Client: A lone tyrosine sits among the helical and loop residues of this site on a type II toxin-antitoxin system HicA family toxin from Alphaproteobacteria. The binder is an antibody Fv.

Target: MTQIEKLYARLVKNRAAMRFADFERILKSFGFTLDRINGSHHIYKHPTVPRRLSIQPRGGQAKPYQIDQFLDMVEEFGLEMKK

Starting design: VH: EVQLVESGGGLVQPGGSLRLSCAASGFTSRINKMNWVRQAPGKGLEWVGEILILPNFDTTHYAESVKGRFTISRDDSKNSLYLQMNSLKTEDTAVYYCARFSPNPGGTRIFRDEPDPWGQGTTVTVSS VL: DIVMTQTPLSLSVTPGQPASISCKSSQSVVNSEGQTFLNWVLQKPGQSPQRLIYEGSNRASGVPDRFSGSGSGTDFTLKISRVEAEDVGVYYCMQTLGNTTFGQGTKLEIK

Backbone model:
Amino acid sequence: MTQIEKLYARLVKNRAAMRFADFERILKSFGFTLDRINGSHHIYKHPTVPRRLSIQPRGGQAKPYQIDQFLDMVEEFGLEMKK
Amino acid sequence: EVQLVESGGGLVQPGGSLRLSCAASGFTSRINKMNWVRQAPGKGLEWVGEILILPNFDTTHYAESVKGRFTISRDDSKNSLYLQMNSLKTEDTAVYYCARFSPNPGGTRIFRDEPDPWGQGTTVTVSS
Amino acid sequence: DIVMTQTPLSLSVTPGQPASISCKSSQSVVNSEGQTFLNWVLQKPGQSPQRLIYEGSNRASGVPDRFSGSGSGTDFTLKISRVEAEDVGVYYCMQTLGNTTFGQGTKLEIK
């Protein structure tokens, strides 16, 4: 099992604190790409998702609410990790 | 509505093998956390193991008492979860339940780990 | 594994009187974001276990308000303000922060 798969499984199971950079790696593994940066906000897009995902660090960590937005998109749009 | 039905229990000799099934229905998410829990006669609840079903892969974890002897698997085409039990011991005698650890039904988090529903249980007796 | 210790293991209560059950964990069952991975379940005689309290203090759907959960960190309490005949059974605390573990159970009886 890859490092990114382990990070994702941990995110889903425990909702543990996650470094912002690790969250970005998870987004990219699901096919999100960085659209633009506005201040501290990193704005991501995905070809099958009709809205953007805006994320920003809090003390170097991913915000729980933004993680939940991502997880909701995974369910709503049937997203999968890229092979 | 999620429903769980266990089957496959029975009488088996020490050192034998048995496969339990948990038929599941009503799943609305592609992500599921499923568990096997057992209860020896007159005793408390003991966790056996879990499967976390994710996009692209699954993860499993086991209680130390069963690690290396028990394997959790699933069959997507039958919406079924399995517990393969090998090298059975008399101390494995129990009622075996499958249970779903509930997602957060209206929240922003996927799991709050509320065990609901539980199946009715299936009895395994390991005796010579 | 996180060890869960319940006290008492047996409790005999006059109907209408309160009951209290303690659950202690060998390490904190609260994650770095403040989420509590502590549940209470009830197993009535001859039945499968059923949900009661989730995340330390929240009543599951359909659970009467005479049940309450409290505590944090390593110390948790289940209280029944007025015990009724239908409350008979075995109460388990359980944690899911690590590999799931259960307390030994507390048998509640009516006297």

Consultant: Every structure and binding outcome here is computed, and none is measured. H: and L: mark the binder's heavy and light chains, and target residues have no prefix. Numbering is sequential along each chain. Each candidate is built on, and compared with, the best design so far.

Client: Is H:K33H+H:F57I favourable for binding?

Consultant: No, it is predicted to be unfavourable. H:Lys33 in CDR-H1 only grazes Lys13, while H:Phe57 in CDR-H2 lies against Met1, Glu5 and Tyr8. Losing that ring may cost packing, but the candidate has no reliable pose to check.

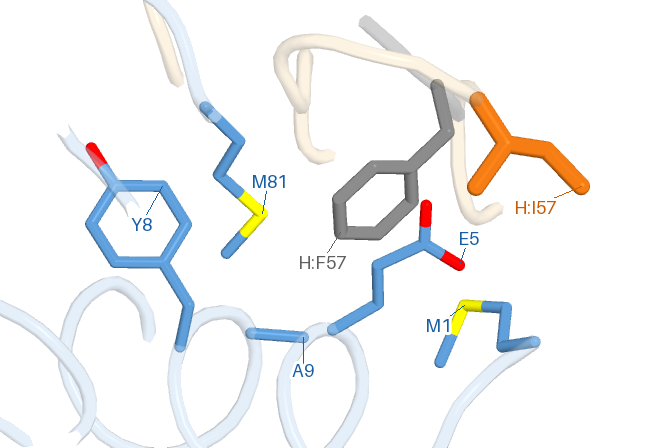
H:F57I near Met1, Glu5 and Tyr8, with the old side chain gray, the new one orange and target residues blue. The close-ups each come from a single predicted structure, whose polar contacts are dashed; a bond that most other predictions lack is treated as absent in the text.

Client: Would H:T59Y+H:T108N lose grip on the target?

Consultant: Yes, its predicted grip loosens. H:Thr59 in CDR-H2 touches Met1, and H:Thr108 in CDR-H3 touches Asp68. The replacements cannot be placed with confidence, and neither can be singled out.

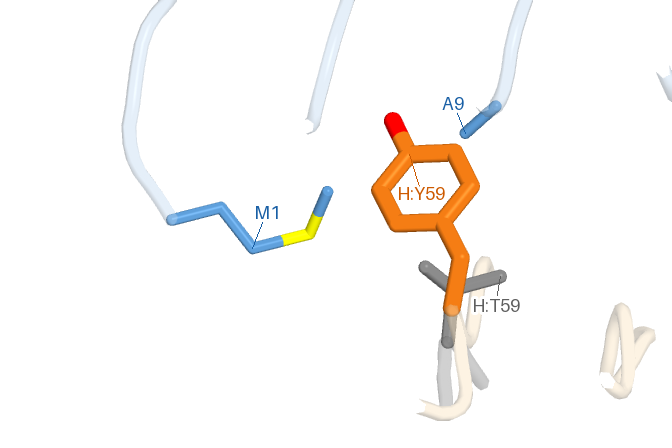
H:T59Y beside Met1 and Ala9.

Client: Does L:N31R bind less or more avidly?

Consultant: More avidly, by prediction, so it is carried forward. In CDR-L1, asparagine only brushes Asn14 and Arg15, whereas the longer arginine hydrogen-bonds to Asn14. Elsewhere, L:Glu33 gains a salt bridge with Arg58 and H:Asn104 a hydrogen bond to Asp68, though H:Phe111 leaves Val12. The extra reach probably helps seat the loop.

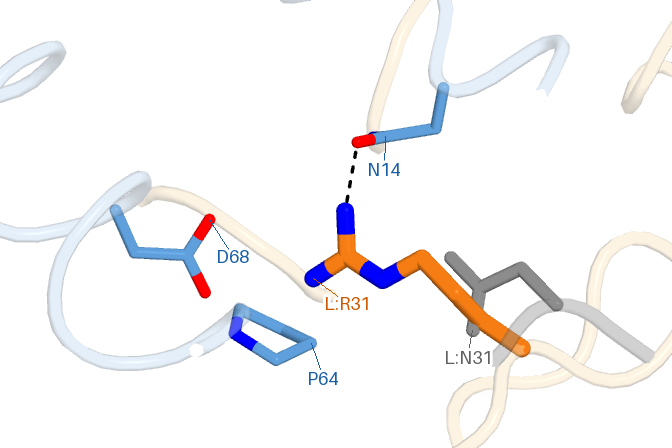
L:N31R with Asn14, Pro64 and Asp68.

Client: What would you expect from H:F57M+H:N104R?

Consultant: Expect much weaker binding. The pair removes the ring against Tyr8 and the CDR-H3 amide bonded to Asp68. Either loss could matter, but no dependable pose shows what the replacements do.

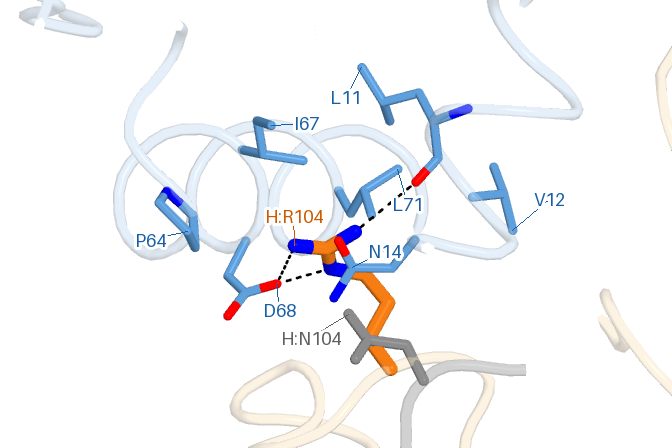
H:N104R near Val12, Asp68 and Leu71.

Client: Does L:Q35F make a weaker binder?

Consultant: Yes, weaker as modelled. L:Gln35 in CDR-L1 has no lasting contact, while phenylalanine rests on Arg15, Ala16 and Pro64. H:Phe111 regains Val12, but H:Asn104 loses its bond to Asp68, which may offset the added packing.

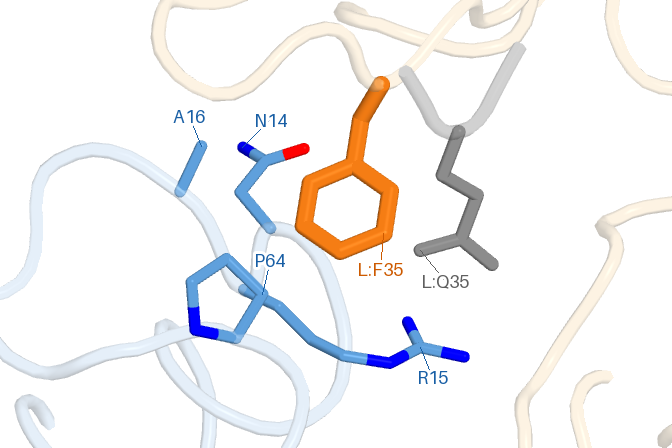
L:Q35F with Arg15, Ala16 and Pro64.

Client: Is H:S29Y+H:T59S a favourable change?

Consultant: No, the prediction is strongly unfavourable. H:Ser29 in CDR-H1 hydrogen-bonds to Glu75, and H:Thr59 meets Met1. Tyrosine may be too bulky for the first role and serine too small for the second, but the new pose is uncertain.

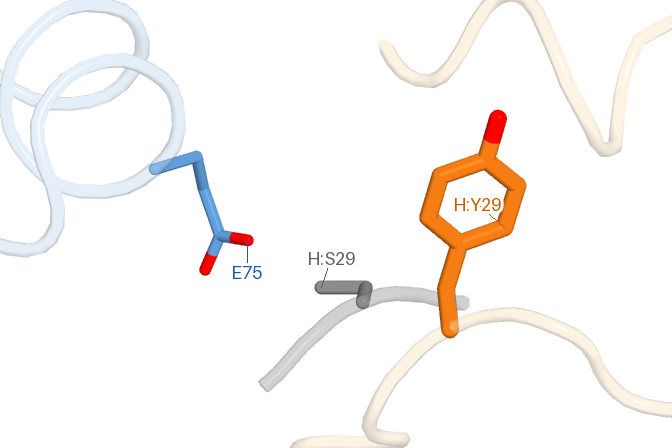
H:S29Y beside Glu75.

Client: Would H:P55G+L:Q35F lose grip?

Consultant: No, its computed grip tightens greatly, and both swaps join L:N31R in the best design so far. H:Pro55 in CDR-H2 leans on Tyr8, whereas glycine just skims Glu80. L:Phe35 covers Arg15 and Pro64, and L:Phe37 also reaches Arg15, although H:Arg30 loses its bonds to the Val74 and Leu79 backbone. Since L:Q35F alone fares worse, glycine makes the difference in this pairing, perhaps by letting its loop relax. Its effect without the phenylalanine is unknown.

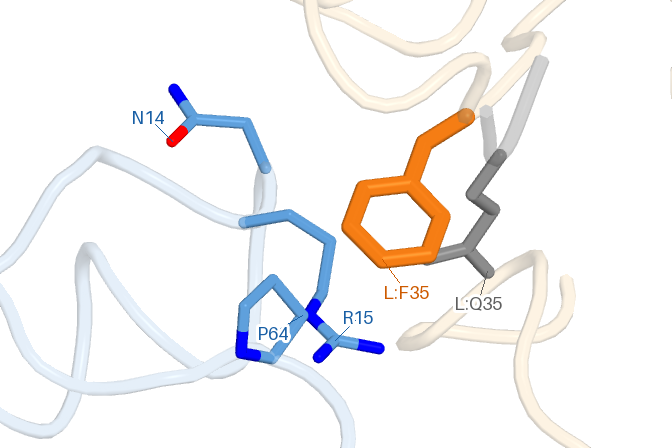
L:Q35F with Asn14, Arg15 and Pro64.

Client: Does H:R30H+H:G55T bind less or more avidly?

Consultant: Less avidly, the prediction says. In CDR-H1, histidine keeps arginine's hydrogen bonds to Glu75 and its contact with Gly78, while threonine makes only glancing contacts around Glu80. H:Lys33 gains bonds to the target backbone, but Arg15 loses its H:Asn104 bond and L:Phe37 packing, which may count for more.

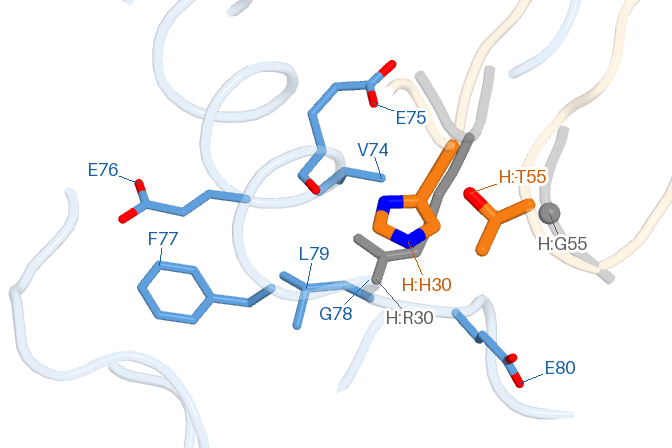
H:R30H+H:G55T near Glu75, Gly78 and Glu80.

Client: What should I expect from H:R30Y+L:R31H?

Consultant: Expect far weaker binding. H:Tyr30 lies against Gly78 and Glu80 but drops a hydrogen bond to the Glu75 backbone. L:His31 still touches Ala16, without arginine's bonds to Asn14. Both rings seem poor substitutes for a long, flexible hydrogen-bond donor, though their costs cannot be separated.

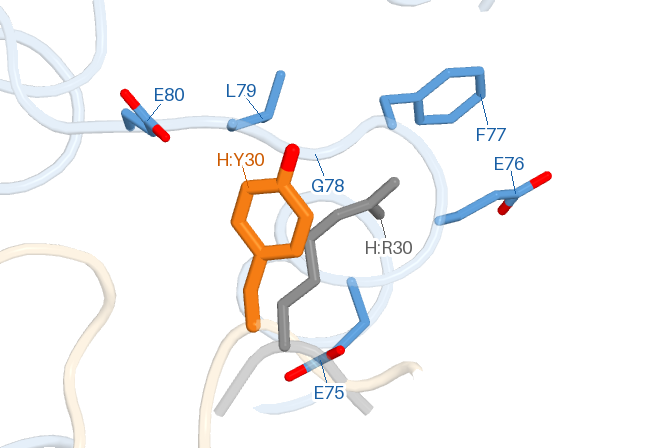
H:R30Y with Glu75, Gly78 and Glu80.

Client: Is H:I31H+H:L54W a weaker binder?

Consultant: Yes, predicted to be much weaker. H:Ile31 in CDR-H1 holds Glu75 through packing and a backbone hydrogen bond, and H:Leu54 in CDR-H2 nestles against Tyr8, Ala9 and Val12. Tryptophan may overcrowd that hydrophobic patch, but there is no trustworthy pose to confirm it.

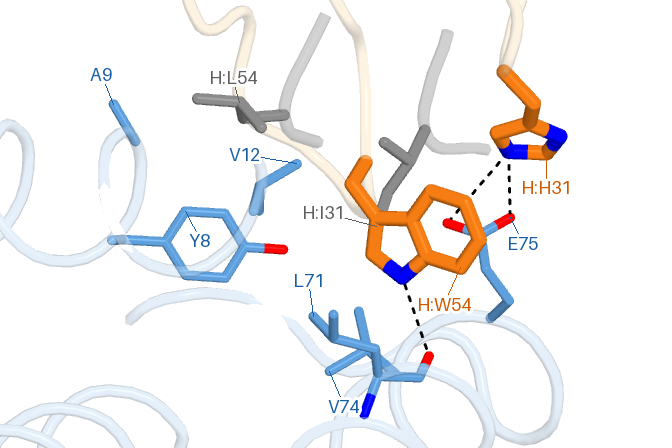
H:I31H+H:L54W with Tyr8, Ala9, Val12 and Glu75.

Client: Does H:E50Y favour binding?

Consultant: No, it is computed to be highly unfavourable. H:Glu50 in CDR-H2 forms a salt bridge with Lys13. Tyrosine offers a hydrogen bond without the complementary charge, probably a poor trade, and light-chain contacts with Asn14 and Arg15 also slip.

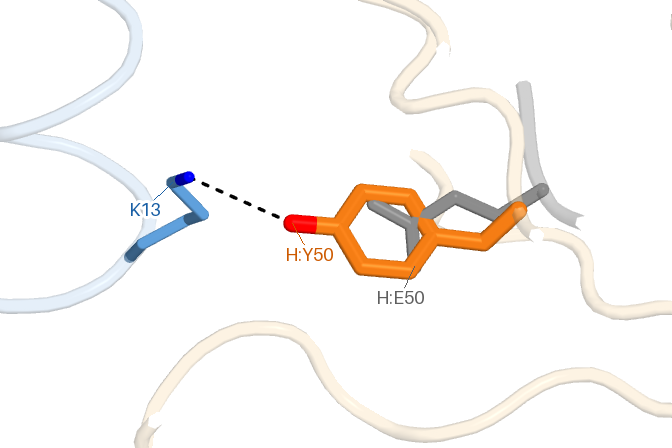
H:E50Y beside Lys13.

Client: Would H:R30E+L:F35N loosen the grip?

Consultant: Yes, the modelled grip loosens sharply. H:Glu30 gives up arginine's bonds to Glu75 and brings a negative charge close to Glu80. L:Asn35 merely grazes Arg15 and Asp68, where the ring covers Arg15 and Pro64. Repulsion and lost packing may both contribute.

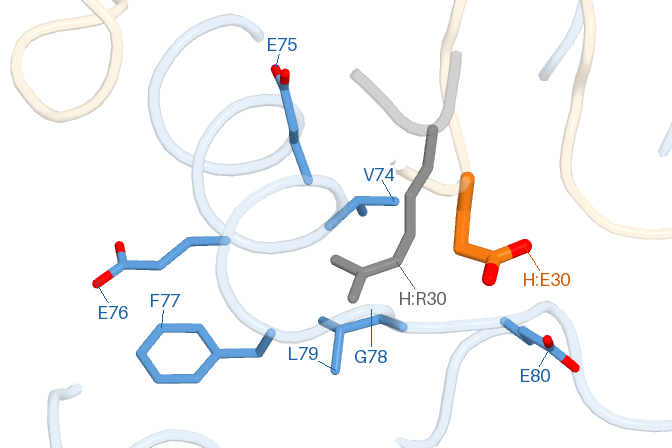
H:R30E near Glu75, Gly78 and Glu80.

Client: Does H:N104K bind less or more avidly?

Consultant: About equally, by prediction, so the asparagine stays. Asparagine both touches Arg15 and hydrogen-bonds to it, while lysine keeps only the packing. That suggests the bond itself is dispensable.

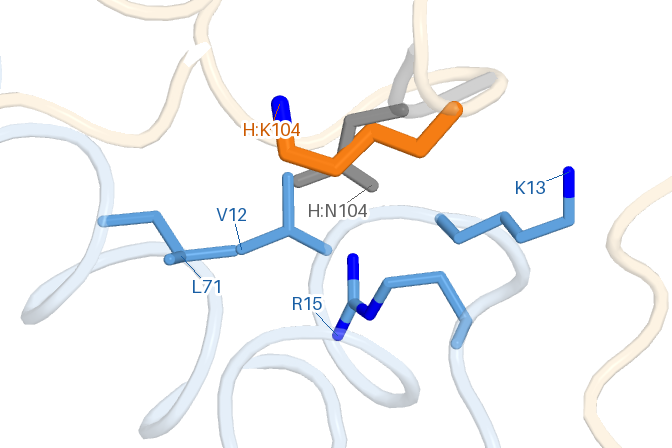
H:N104K with Val12, Arg15 and Leu71.

Client: What would you expect of L:F37W?

Consultant: Expect much weaker binding. L:Phe37 in CDR-L1 spans Asn14 and Arg15, but tryptophan meets only Asn14. The larger ring apparently fits this target loop less well.

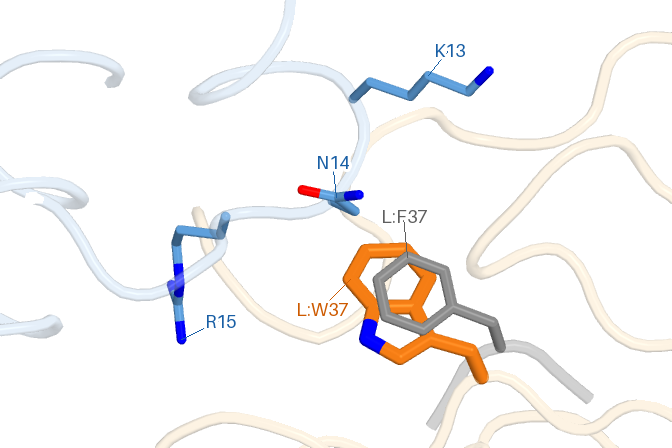
L:F37W with Lys13, Asn14 and Arg15.

Client: Does L:L97R weaken the binder?

Consultant: Yes, the predicted weakening is large. L:Leu97 in CDR-L3 sits against Asn14, whereas arginine finds no stable partner, and L:Phe37 comes off Arg15. A compact nonpolar side chain seems to suit this spot better than a long charged one.

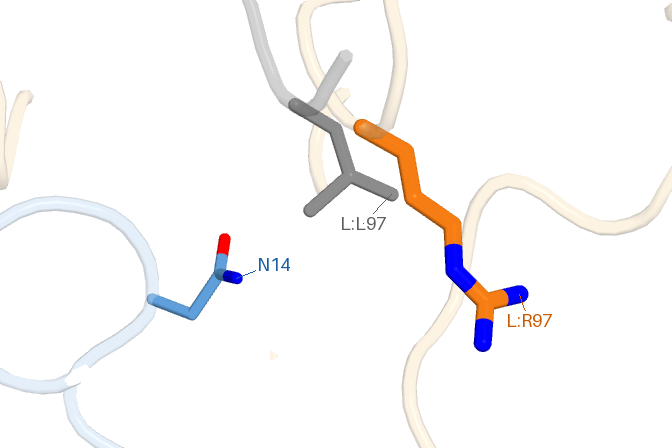
L:L97R beside Asn14.

Client: Is L:F37Q a favourable swap?

Consultant: No, it is modelled as very unfavourable. Glutamine holds neither Asn14 nor Arg15. The binder also shifts, with L:Phe35 leaving Arg15 and L:Leu97 leaving Asn14. Taken with tryptophan, this suggests that both the size and the flat nonpolar face of phenylalanine matter.

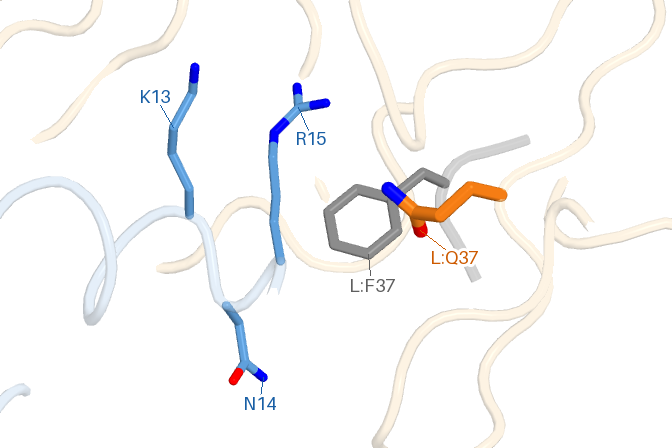
L:F37Q with Lys13, Asn14 and Arg15.

Client: Would H:G55N+H:N104F lose its hold?

Consultant: Yes, its predicted hold is far looser. H:Asn55 adds a hydrogen bond to the Leu79 backbone, and H:Phe104 trades the Arg15 bond for broader packing over Val12, Arg15 and Leu71. L:Phe37 loses Arg15, but the contacts do not readily explain so large a drop.

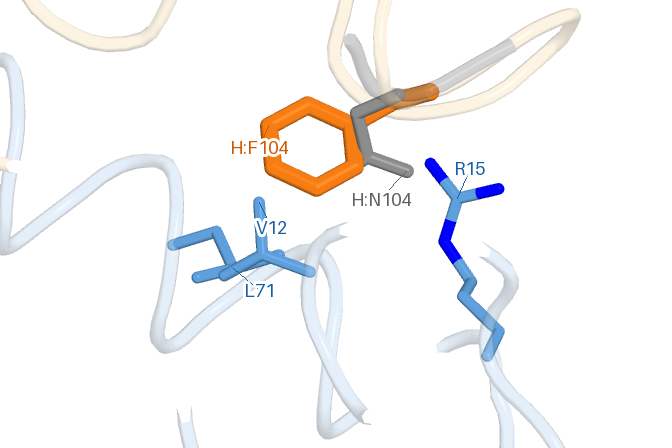
H:N104F with Val12, Arg15 and Leu71.

Client: Does H:N56I+H:P105E bind less or more avidly?

Consultant: Far less avidly, as computed. H:Asn56 in CDR-H2 touches Glu80 and bonds to the Met81 backbone, while isoleucine, with no polar side-chain group, hardly meets either. In CDR-H3, proline's faint contact with Arg15 gives way to a glutamate with no regular partner. The lost bond or an altered loop shape could be responsible.

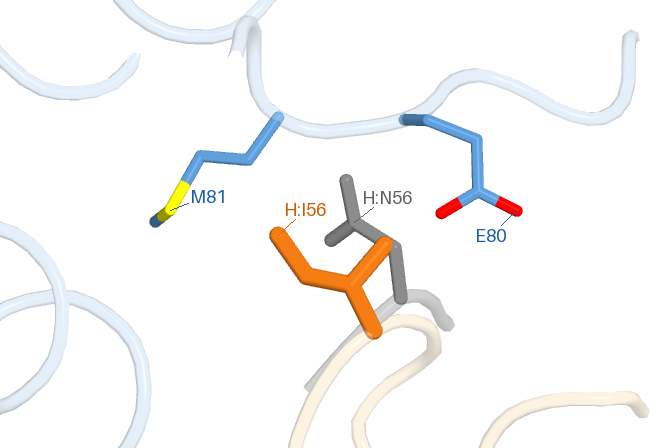
H:N56I beside Glu80 and Met81.

Client: Which design comes out best overall?

Consultant: The one carrying H:P55G+L:N31R+L:Q35F. It is predicted to bind far better than the start, with a confidently modelled interface.

Its sequence is: VH: EVQLVESGGGLVQPGGSLRLSCAASGFTSRINKMNWVRQAPGKGLEWVGEILILGNFDTTHYAESVKGRFTISRDDSKNSLYLQMNSLKTEDTAVYYCARFSPNPGGTRIFRDEPDPWGQGTTVTVSS VL: DIVMTQTPLSLSVTPGQPASISCKSSQSVVRSEGFTFLNWVLQKPGQSPQRLIYEGSNRASGVPDRFSGSGSGTDFTLKISRVEAEDVGVYYCMQTLGNTTFGQGTKLEIK

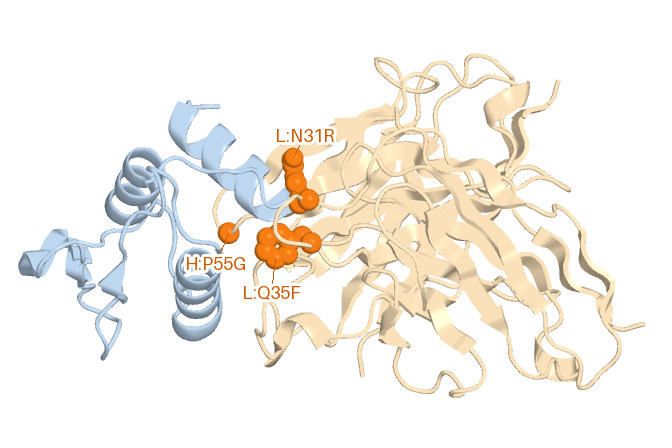
The whole final complex, with the target pale blue, the binder pale orange and side chains that differ from the start as orange spheres.

Client: What does this target want from a binder?

Consultant: Along the Tyr8 helix, the predictions favour hydrophobic packing from H:Leu52, H:Leu54 and H:Phe57, plus the negative charge of H:Glu50 against Lys13. Around Asn14 and Arg15, they favour a long hydrogen-bond donor, L:Arg31, and close-fitting nonpolar side chains, L:Phe37 and L:Leu97. L:Phe35 covers Arg15 and Pro64, but is favoured only alongside flexible H:Gly55. Toward the acidic stretch near the target's end, H:Arg30 and H:Ile31 hold Glu75 and the H:Asn56 amide bonds to Met81, though support for these comes from paired swaps, as it does for H:Leu54 and H:Phe57.

The predictions disfavour removing the partner charge for Lys13, enlarging L:Phe37 or making it polar, putting arginine in place of L:Leu97, and probably placing an acid near Glu80. Extra contacts alone are a poor guide, since several candidates add them while disturbing the fit around Arg15, and their predicted binding falls.